# A nanobody against a DUF504 domain-containing protein from Thermofilum sp.

Target: MAVSGARRNPLRNLLIRLVWDSSLNPGDYVISFRSRGAPSGVEAVRGDALEKVYLRGFEARVGGRVRYIPFHRVVEVRNEATGEVLYSSRKALEEK

Starting nanobody (numbered sequentially along the chain): QVQLVESGGGLVQAGGSLTLSCVASGRTSSLYHMGWFRQAPGKEREFVAAILLLDGITNYADSVKGRFTISRDDAKNTVYLQMNSLKPEETAVYYCAAGGTGRRHRSVDGYAYWGQGTQVTVSS

Co-folded model of the target and the binder:
Amino acid sequence: MAVSGARRNPLRNLLIRLVWDSSLNPGDYVISFRSRGAPSGVEAVRGDALEKVYLRGFEARVGGRVRYIPFHRVVEVRNEATGEVLYSSRKALEEK
Amino acid sequence: QVQLVESGGGLVQAGGSLTLSCVASGRTSSLYHMGWFRQAPGKEREFVAAILLLDGITNYADSVKGRFTISRDDAKNTVYLQMNSLKPEETAVYYCAAGGTGRRHRSVDGYAYWGQGTQVTVSS
């Protein structure tokens, strides 16, 4: 495959799996991201709200609207059913 | 505003091979995934294979795994379906599909654009 072997973005790969891998229950996964509009500075969406995953970000349904969220704003991806943290960003965690 | 044109259908003996092509034109840069479906006479259109265009990740119906391969040529805006070890029950019109959300890539309602279909006939 001419394309796939050169890309190593673990967050992107994880989000693609939530959309594409039918063995996963995407509703179990919570994706938290920085948001100025949120009282705590962080918003969350569930994996079953994912629409499309692009090179540098993703679209998800948030509050009835499709929004684009860049990967650099993502703080955490957690499986809520098991408690497992699959992705965590130290840089995003250190910012307000 | 995407047009899809299938080609490569025809008559083939059981156990034989055939390659289908689907050329996409129009506003193709926004396409996320493409797929192949088939419809035998008197049956519902059923999923065969799909590919995520950016990453090349594929999915297959269980009935075709190991025998069919979906692939793409980005330079030609073309998706292929290589069909090996064909069976008479695989006689159907094969449709190319594109667009929609990748979440529903195994369902007819997950695709916005459809080709006219190409007939595949597998003789026993």
């Amino acid at each position: 495959m001419a394309v796939s072997g050169a890309r190593r973005n673990p967050l992107r790969n994880l989000l693609i799996r939530l959309v594409w891998d039918s063995s996963l229950n995407p509703g179990d996964y919570v994706i938290s991201f920085r948001s100025r509009g949120a009282p705590s500075g962080v918003e969350a969406v569930r994996g079953d709200a994912l629409e499309k995953v692009y090179l540098r970000g993703f679209e998800a349904r948030v509050g009835g609207r499709v929004r684009y969220i860049p990967f650099h704003r993502v703080v955490e991806v957690r499986n809520e059913a098991t408690g497992e943290v699959l992705y965590s960003s130290r840089k995003a965690l250190e910012e307000k | 505003q995407v047009q899809l044109v299938e080609s490569g259908g025809g008559l083939v003996q059981a156990g034989g091979s055939l390659t289908l092509s689907c050329v996409a034109s129009g506003r193709t840069s926004s396409l996320y995934h493409m797929g192949w479906f088939r419809q035998a006479p008197g049956k519902e259109r059923e999923f065969v294979a799909a590919i995520l265009l950016l990453d090349g990740i594929t999915n297959y119906a269980d009935s075709v795994k190991g025998r069919f391969t979906i692939s793409r040529d980005d330079a030609k805006n073309t998706v292929y379906l290589q069909m090996n070890s064909l069976k008479p029950e695989e006689t159907a019109v094969y449709y190319c599909a594109a667009g929609g959300t990748g979440r529903r890539h195994r369902s007819v309602d997950g695709y916005a654009y459809w080709g006219q279909g190409t007939q595949v006939t597998v003789s026993s």

All structures here are predicted, and every effect on binding is judged from those models rather than measured.

## The CDR2 and CDR3 loops

Step 1 makes H105L in the binder's CDR3. Against the target, this makes for a worse predicted binder than the starting design, our first incumbent. Neither version settles into a reliable pose, so contacts cannot explain the difference.

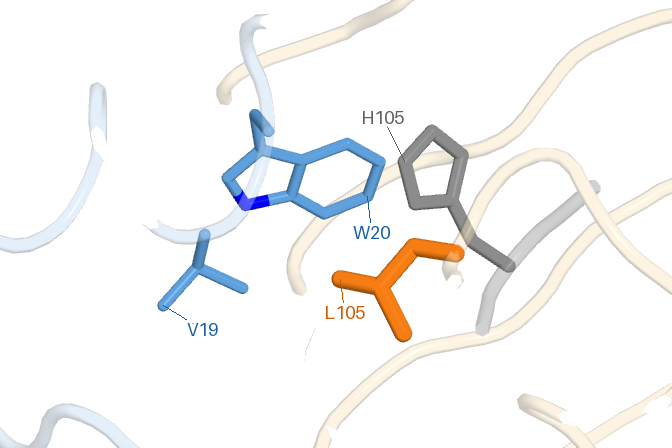
H105L near target V19 and W20, with the old side chain gray, the new one orange and target residues blue. Each close-up shows one of several predicted models, with close polar atoms joined by dashes; the description keeps to bonds found in a majority of the models.

Step 2 combines I51V and I57Y in CDR2 with T101R in CDR3. The complex is predicted to bind less tightly than the incumbent. The pose remains uncertain, and no single mutation can be blamed.

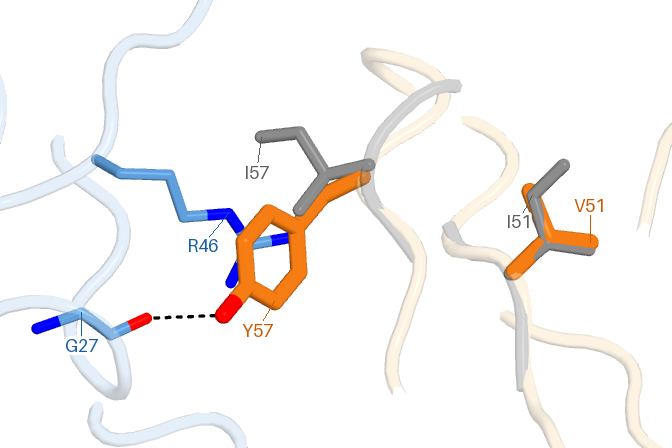
I57Y and I51V near target G27 and R46, with the old binder overlaid on the new pose.

Step 3 makes G102M in CDR3. This sequence is expected to bind more tightly and becomes the incumbent. A credible pose now appears, with M102 lying against target I16, V19, W20, L50, E51, K52 and V53 and forming a backbone-to-backbone hydrogen bond with E51. Glycine has no side chain to offer this largely hydrophobic patch, whereas flexible, nonpolar methionine can plausibly mold to it.

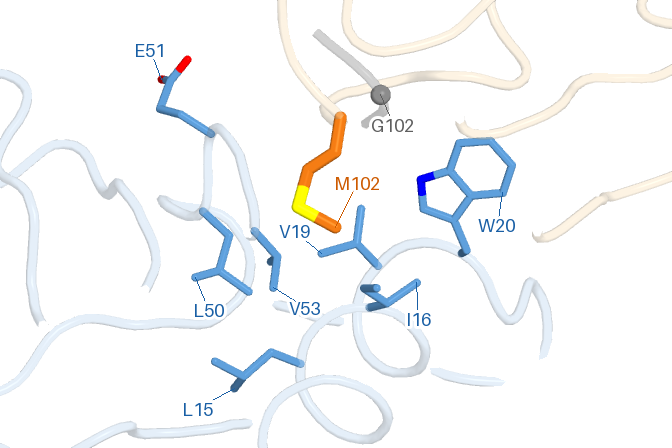
G102M among target L15, I16, V19, W20, L50, E51 and V53.

Step 4 makes N59R in CDR2. Following this mutation, the binder is predicted to bind less tightly. N59 rests against target W20 and hydrogen-bonds to its backbone; with arginine, the pose becomes uncertain. A long, charged side chain probably cannot reproduce that close polar contact.

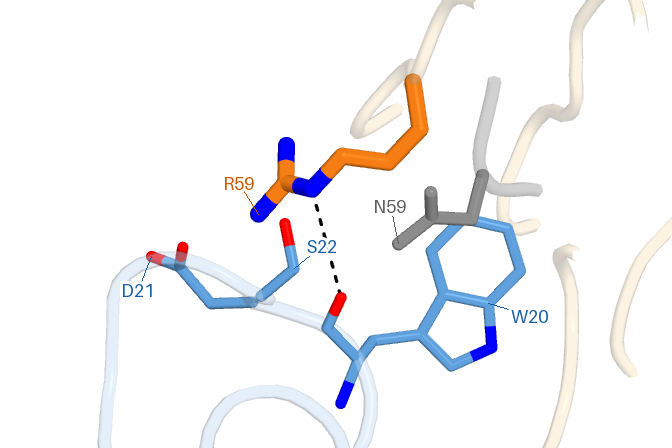
N59R near target W20, D21 and S22.

## CDR1 and the surfaces around target K52 and W20

Step 5 makes Y32I in CDR1. It makes for a worse binder in the prediction. Y32 lies against target K52 and hydrogen-bonds to the backbone of V53. Isoleucine has no polar group, which may matter, but the variant cannot be placed reliably enough to tell.

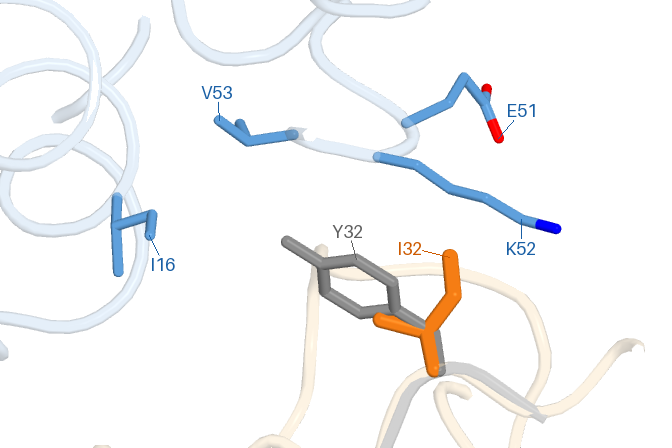
Y32I overlaid on the earlier pose, near target I16, E51, K52 and V53.

Step 6 combines L52P and T58Q in CDR2 with R106W in CDR3. The modelled complex binds far less tightly than the incumbent. Binder L52 contacts target W20, T58 grazes it, and R106 meets target S22. The variant has no dependable pose. Proline could distort CDR2, but its effect is not isolated.

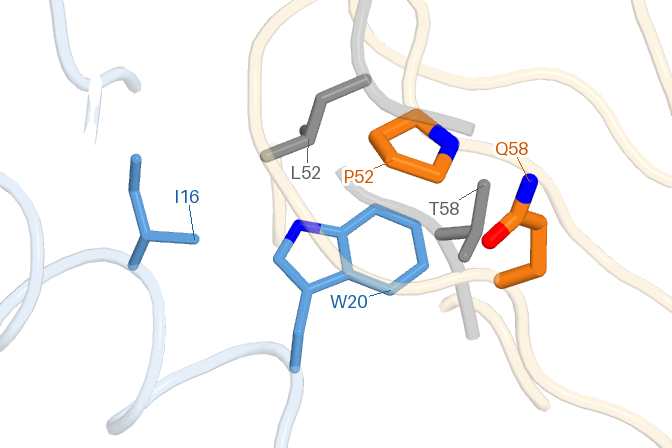
L52P and T58Q near target I16 and W20.

Step 7 joins N59E in CDR2 to G100I and H105Q in CDR3. The sequence is predicted to bind more loosely. In the incumbent, N59 and H105 both touch target W20, and the backbone of G100 hydrogen-bonds to target K52. No clear pose survives. Glutamate cannot donate a hydrogen bond as asparagine does, though any of the three changes could be responsible.

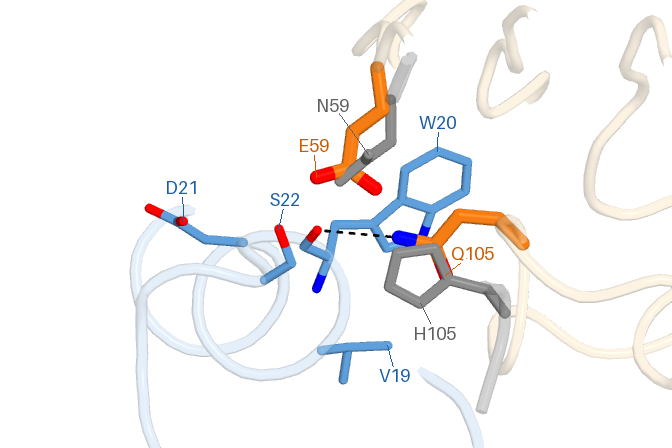
N59E and H105Q near target V19, W20, D21 and S22.

Step 8 makes L52F and D55Y in CDR2 and R103G in CDR3. This binder is expected to bind far less tightly. Binder D55 forms a salt bridge with target R12. R103 forms one with target E51, touches L50 and hydrogen-bonds to the backbone of D48. The mutations remove both charges and enlarge the side chain beside target W20; any of these could account for the now uncertain pose.

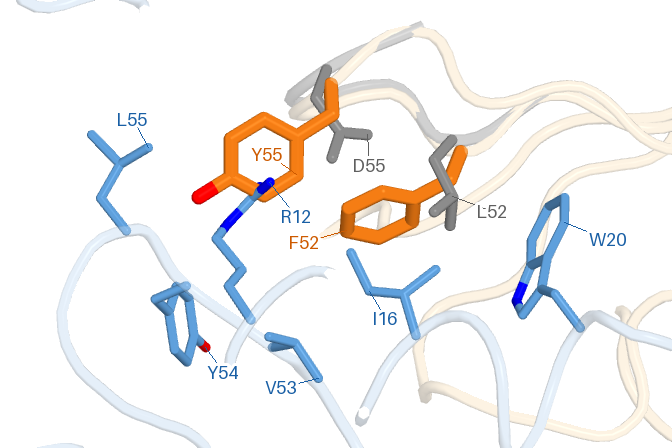
D55Y and L52F overlaid on the earlier pose, near target R12, I16, W20 and Y54.

Step 9 spans all three CDRs with H33R, I51F and R103Y. Together they make for a far worse predicted binder. In the incumbent, H33 lies against target W20, I51 only brushes it, and R103 pairs with target E51. Tyrosine cannot keep that charge pairing, but with the pose unresolved the cause stays open.

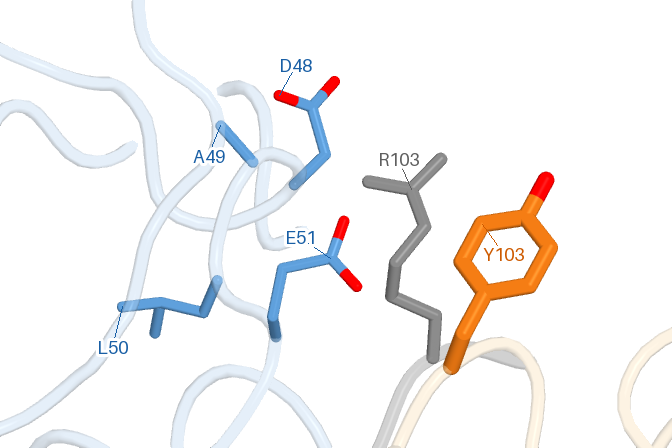
R103Y overlaid on the earlier pose, near target D48, A49, L50 and E51.

Step 10 makes G100A in CDR3. The complex is predicted to bind about as tightly as the incumbent, which stays. The backbone hydrogen bond to target K52 gives way to a glancing contact, suggesting that this bond is dispensable.

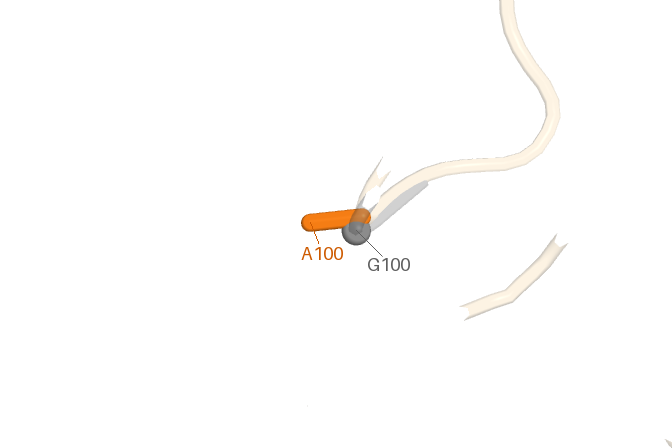
G100A, with no target residue close enough to be drawn.

Step 11 makes Y32T in CDR1. The sequence is expected to bind more tightly and becomes the incumbent, retaining M102. T32 keeps the contact with target K52 and adds Y54, but loses the hydrogen bond to V53.

Other contacts shift too. Binder R103 gains contact with target V19 and D48, M102 leaves target I16 and L50, and G100 loses its bond to K52. The benefit may come from this resettling, although the contacts do not explain why threonine outperforms the similarly branched isoleucine.

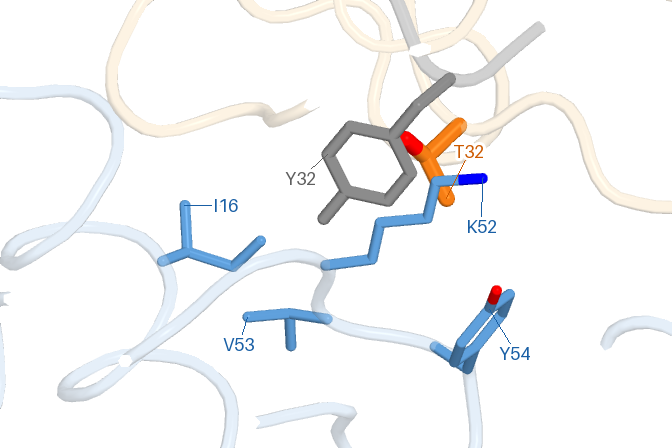
Y32T near target I16, K52, V53 and Y54.

## The loops facing target W20, D48 and Y54

Step 12 combines T32W in CDR1 with R103K and H105W in CDR3. Following these mutations, predicted binding is far weaker. W32 keeps target Y54 but loses K52. K103 retains the hydrogen bond to the backbone of target D48 and forms a salt bridge with E51, yet gives up arginine's packing against V19, P26 and D48.

W105 stays against target W20 and adds a hydrogen bond to the backbone of V19. Meanwhile, M102 loses target V19 and its backbone bond to E51. With gains and losses mixed, this step cannot convict any one mutation.

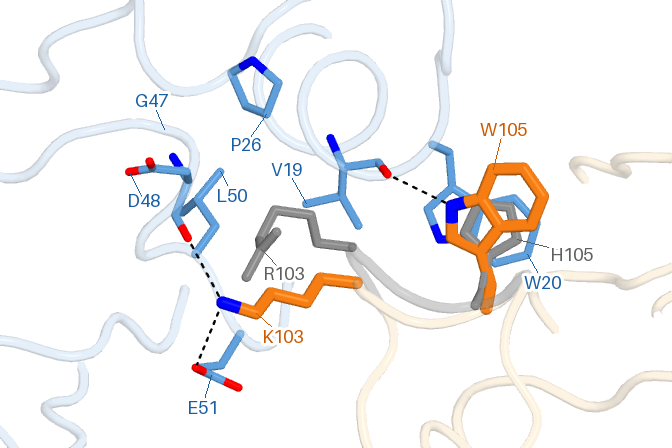
R103K and H105W near target V19, W20, P26, D48 and E51.

Step 13 makes A50L and L52Y in CDR2 and T101K in CDR3. The result is a far worse predicted binder. Binder A50 and L52 sit against target W20, with L52 also reaching I16, while T101 hydrogen-bonds to target E51. The variant lacks a reliable pose, possibly because larger side chains crowd W20 or because threonine's bonds are lost.

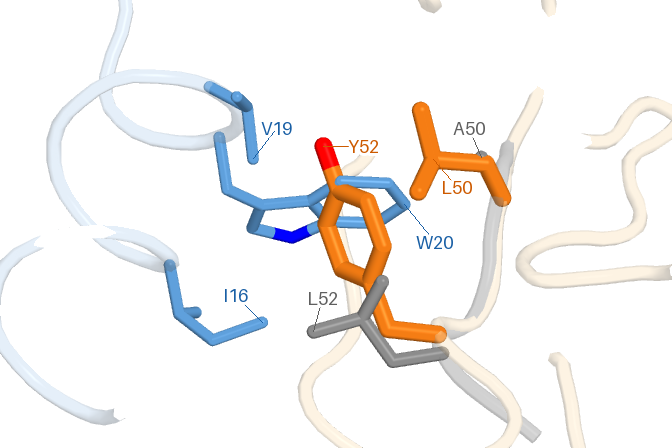
L52Y and A50L overlaid on the earlier pose, near target I16, V19 and W20.

Step 14 makes R103K alone. The modelled complex binds far less tightly than the incumbent. Lysine keeps the positive charge and the bond to the backbone of target D48, but trades packing against V19, P26 and D48 for L50. In this pose, arginine's broad, flat tip seems to supply something that charge alone does not. This mutation could be enough to explain step 12.

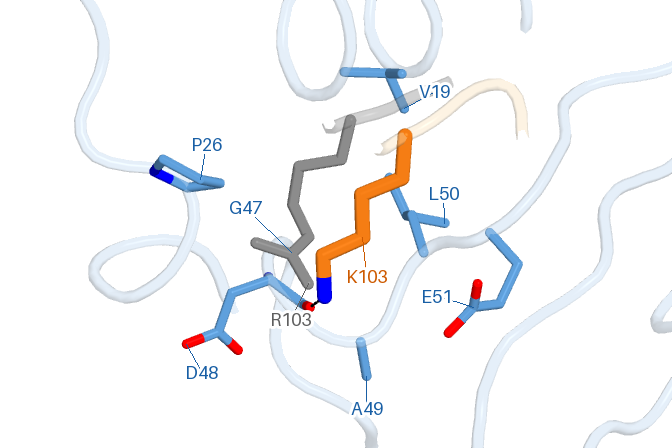
R103K near target V19, P26, D48, L50 and E51.

Step 15 changes CDR2 with A50F, L52S and I57L. The sequence is predicted to bind far more loosely. All three original residues touch target W20, I57 only lightly, and the variant cannot be placed with confidence. Phenylalanine may intrude on W20 while serine withdraws nonpolar surface, but these effects are not separated.

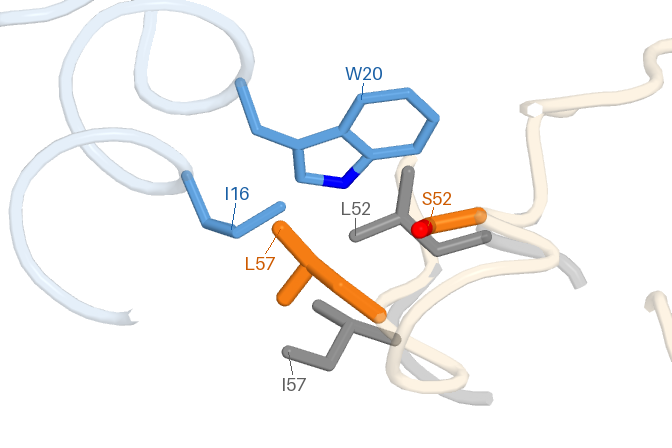
I57L and L52S overlaid on the earlier pose, near target I16 and W20.

Step 16 makes T32W, L54K and H105W, one in each CDR. This binder is expected to bind far more tightly and becomes the incumbent. W32 covers target V53 as well as K52 and Y54. W105 keeps target W20, adds S22 and hydrogen-bonds to the backbone of V19. Tryptophan suits such a site by offering both a broad ring and a hydrogen-bond donor. Binder K54 has no stable target contact, whereas leucine touched target L55 and made a backbone hydrogen bond to R7.

Elsewhere, I57 settles against target W20, and M102 regains I16 and gains a backbone hydrogen bond to W20. Binder L52 loses target I16, N59 its packing against W20, and R103 its contact with V19. The tryptophans are plausible contributors, but the credit belongs to the set: both also appear in step 12.

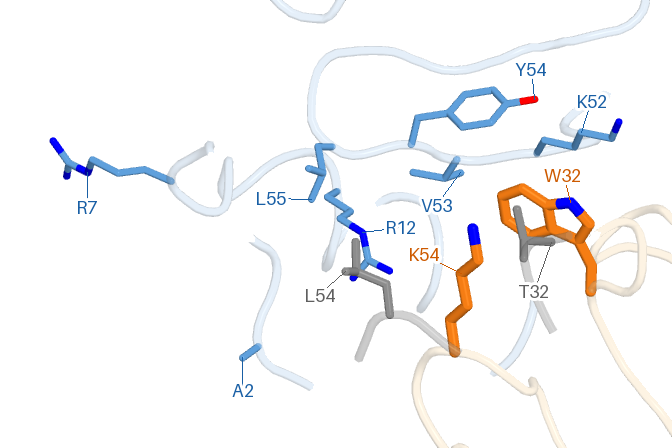
T32W and L54K near target R7, K52, V53, Y54 and L55.

Step 17 makes R103K on this new background. It leaves predicted binding about unchanged, and the incumbent stays. Lysine loses the bond to the backbone of target D48, keeps contact with E51 and forms a salt bridge to it, while approaching the like-charged target R61. Arginine here already lacks the V19 and P26 contacts, which may be why replacing it costs less than in step 14.

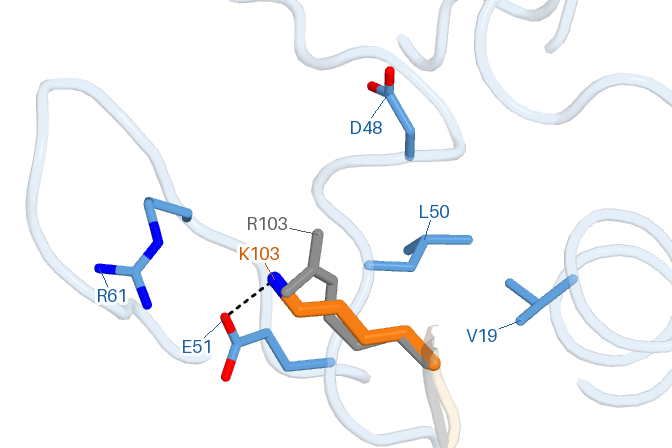
R103K near target V19, D48, L50, E51 and R61.

## The interface as a whole

The best design comes from step 16 and carries Y32W, L54K, G102M and H105W. It has a confidently modelled interface and is predicted to bind far better than the start.

Final nanobody: QVQLVESGGGLVQAGGSLTLSCVASGRTSSLWHMGWFRQAPGKEREFVAAILLKDGITNYADSVKGRFTISRDDAKNTVYLQMNSLKPEETAVYYCAAGGTMRRWRSVDGYAYWGQGTQVTVSS

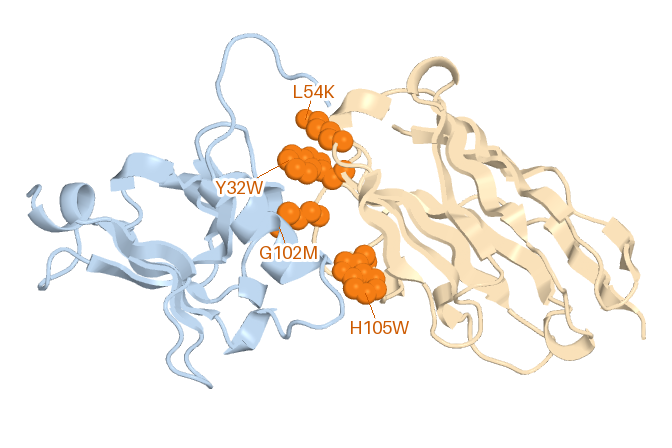
The final complex, with the target pale blue, the binder pale orange and side chains that differ from the start as orange spheres.

The predictions favor a flexible, nonpolar side chain at binder position 102, where methionine meets target I16, V19, L50 and V53. They favor surrounding target W20 with binder H33, A50, L52, I57 and W105, while N59 hydrogen-bonds to its backbone. Against target K52 to Y54, threonine at binder position 32 helps, and tryptophan serves in the best combination. At the polar edges, the favored design keeps acidic D55 opposite target R12, T101 beside target E51, and R103 by target D48 and E51.

The predictions disfavor isoleucine at binder position 32 and arginine at 59. Enlarging A50, replacing L52 or removing the charge at 55 or 103 also fares poorly, though only tested alongside other mutations. Even lysine at 103 calls for caution, because its predicted cost depends on the rest of the interface.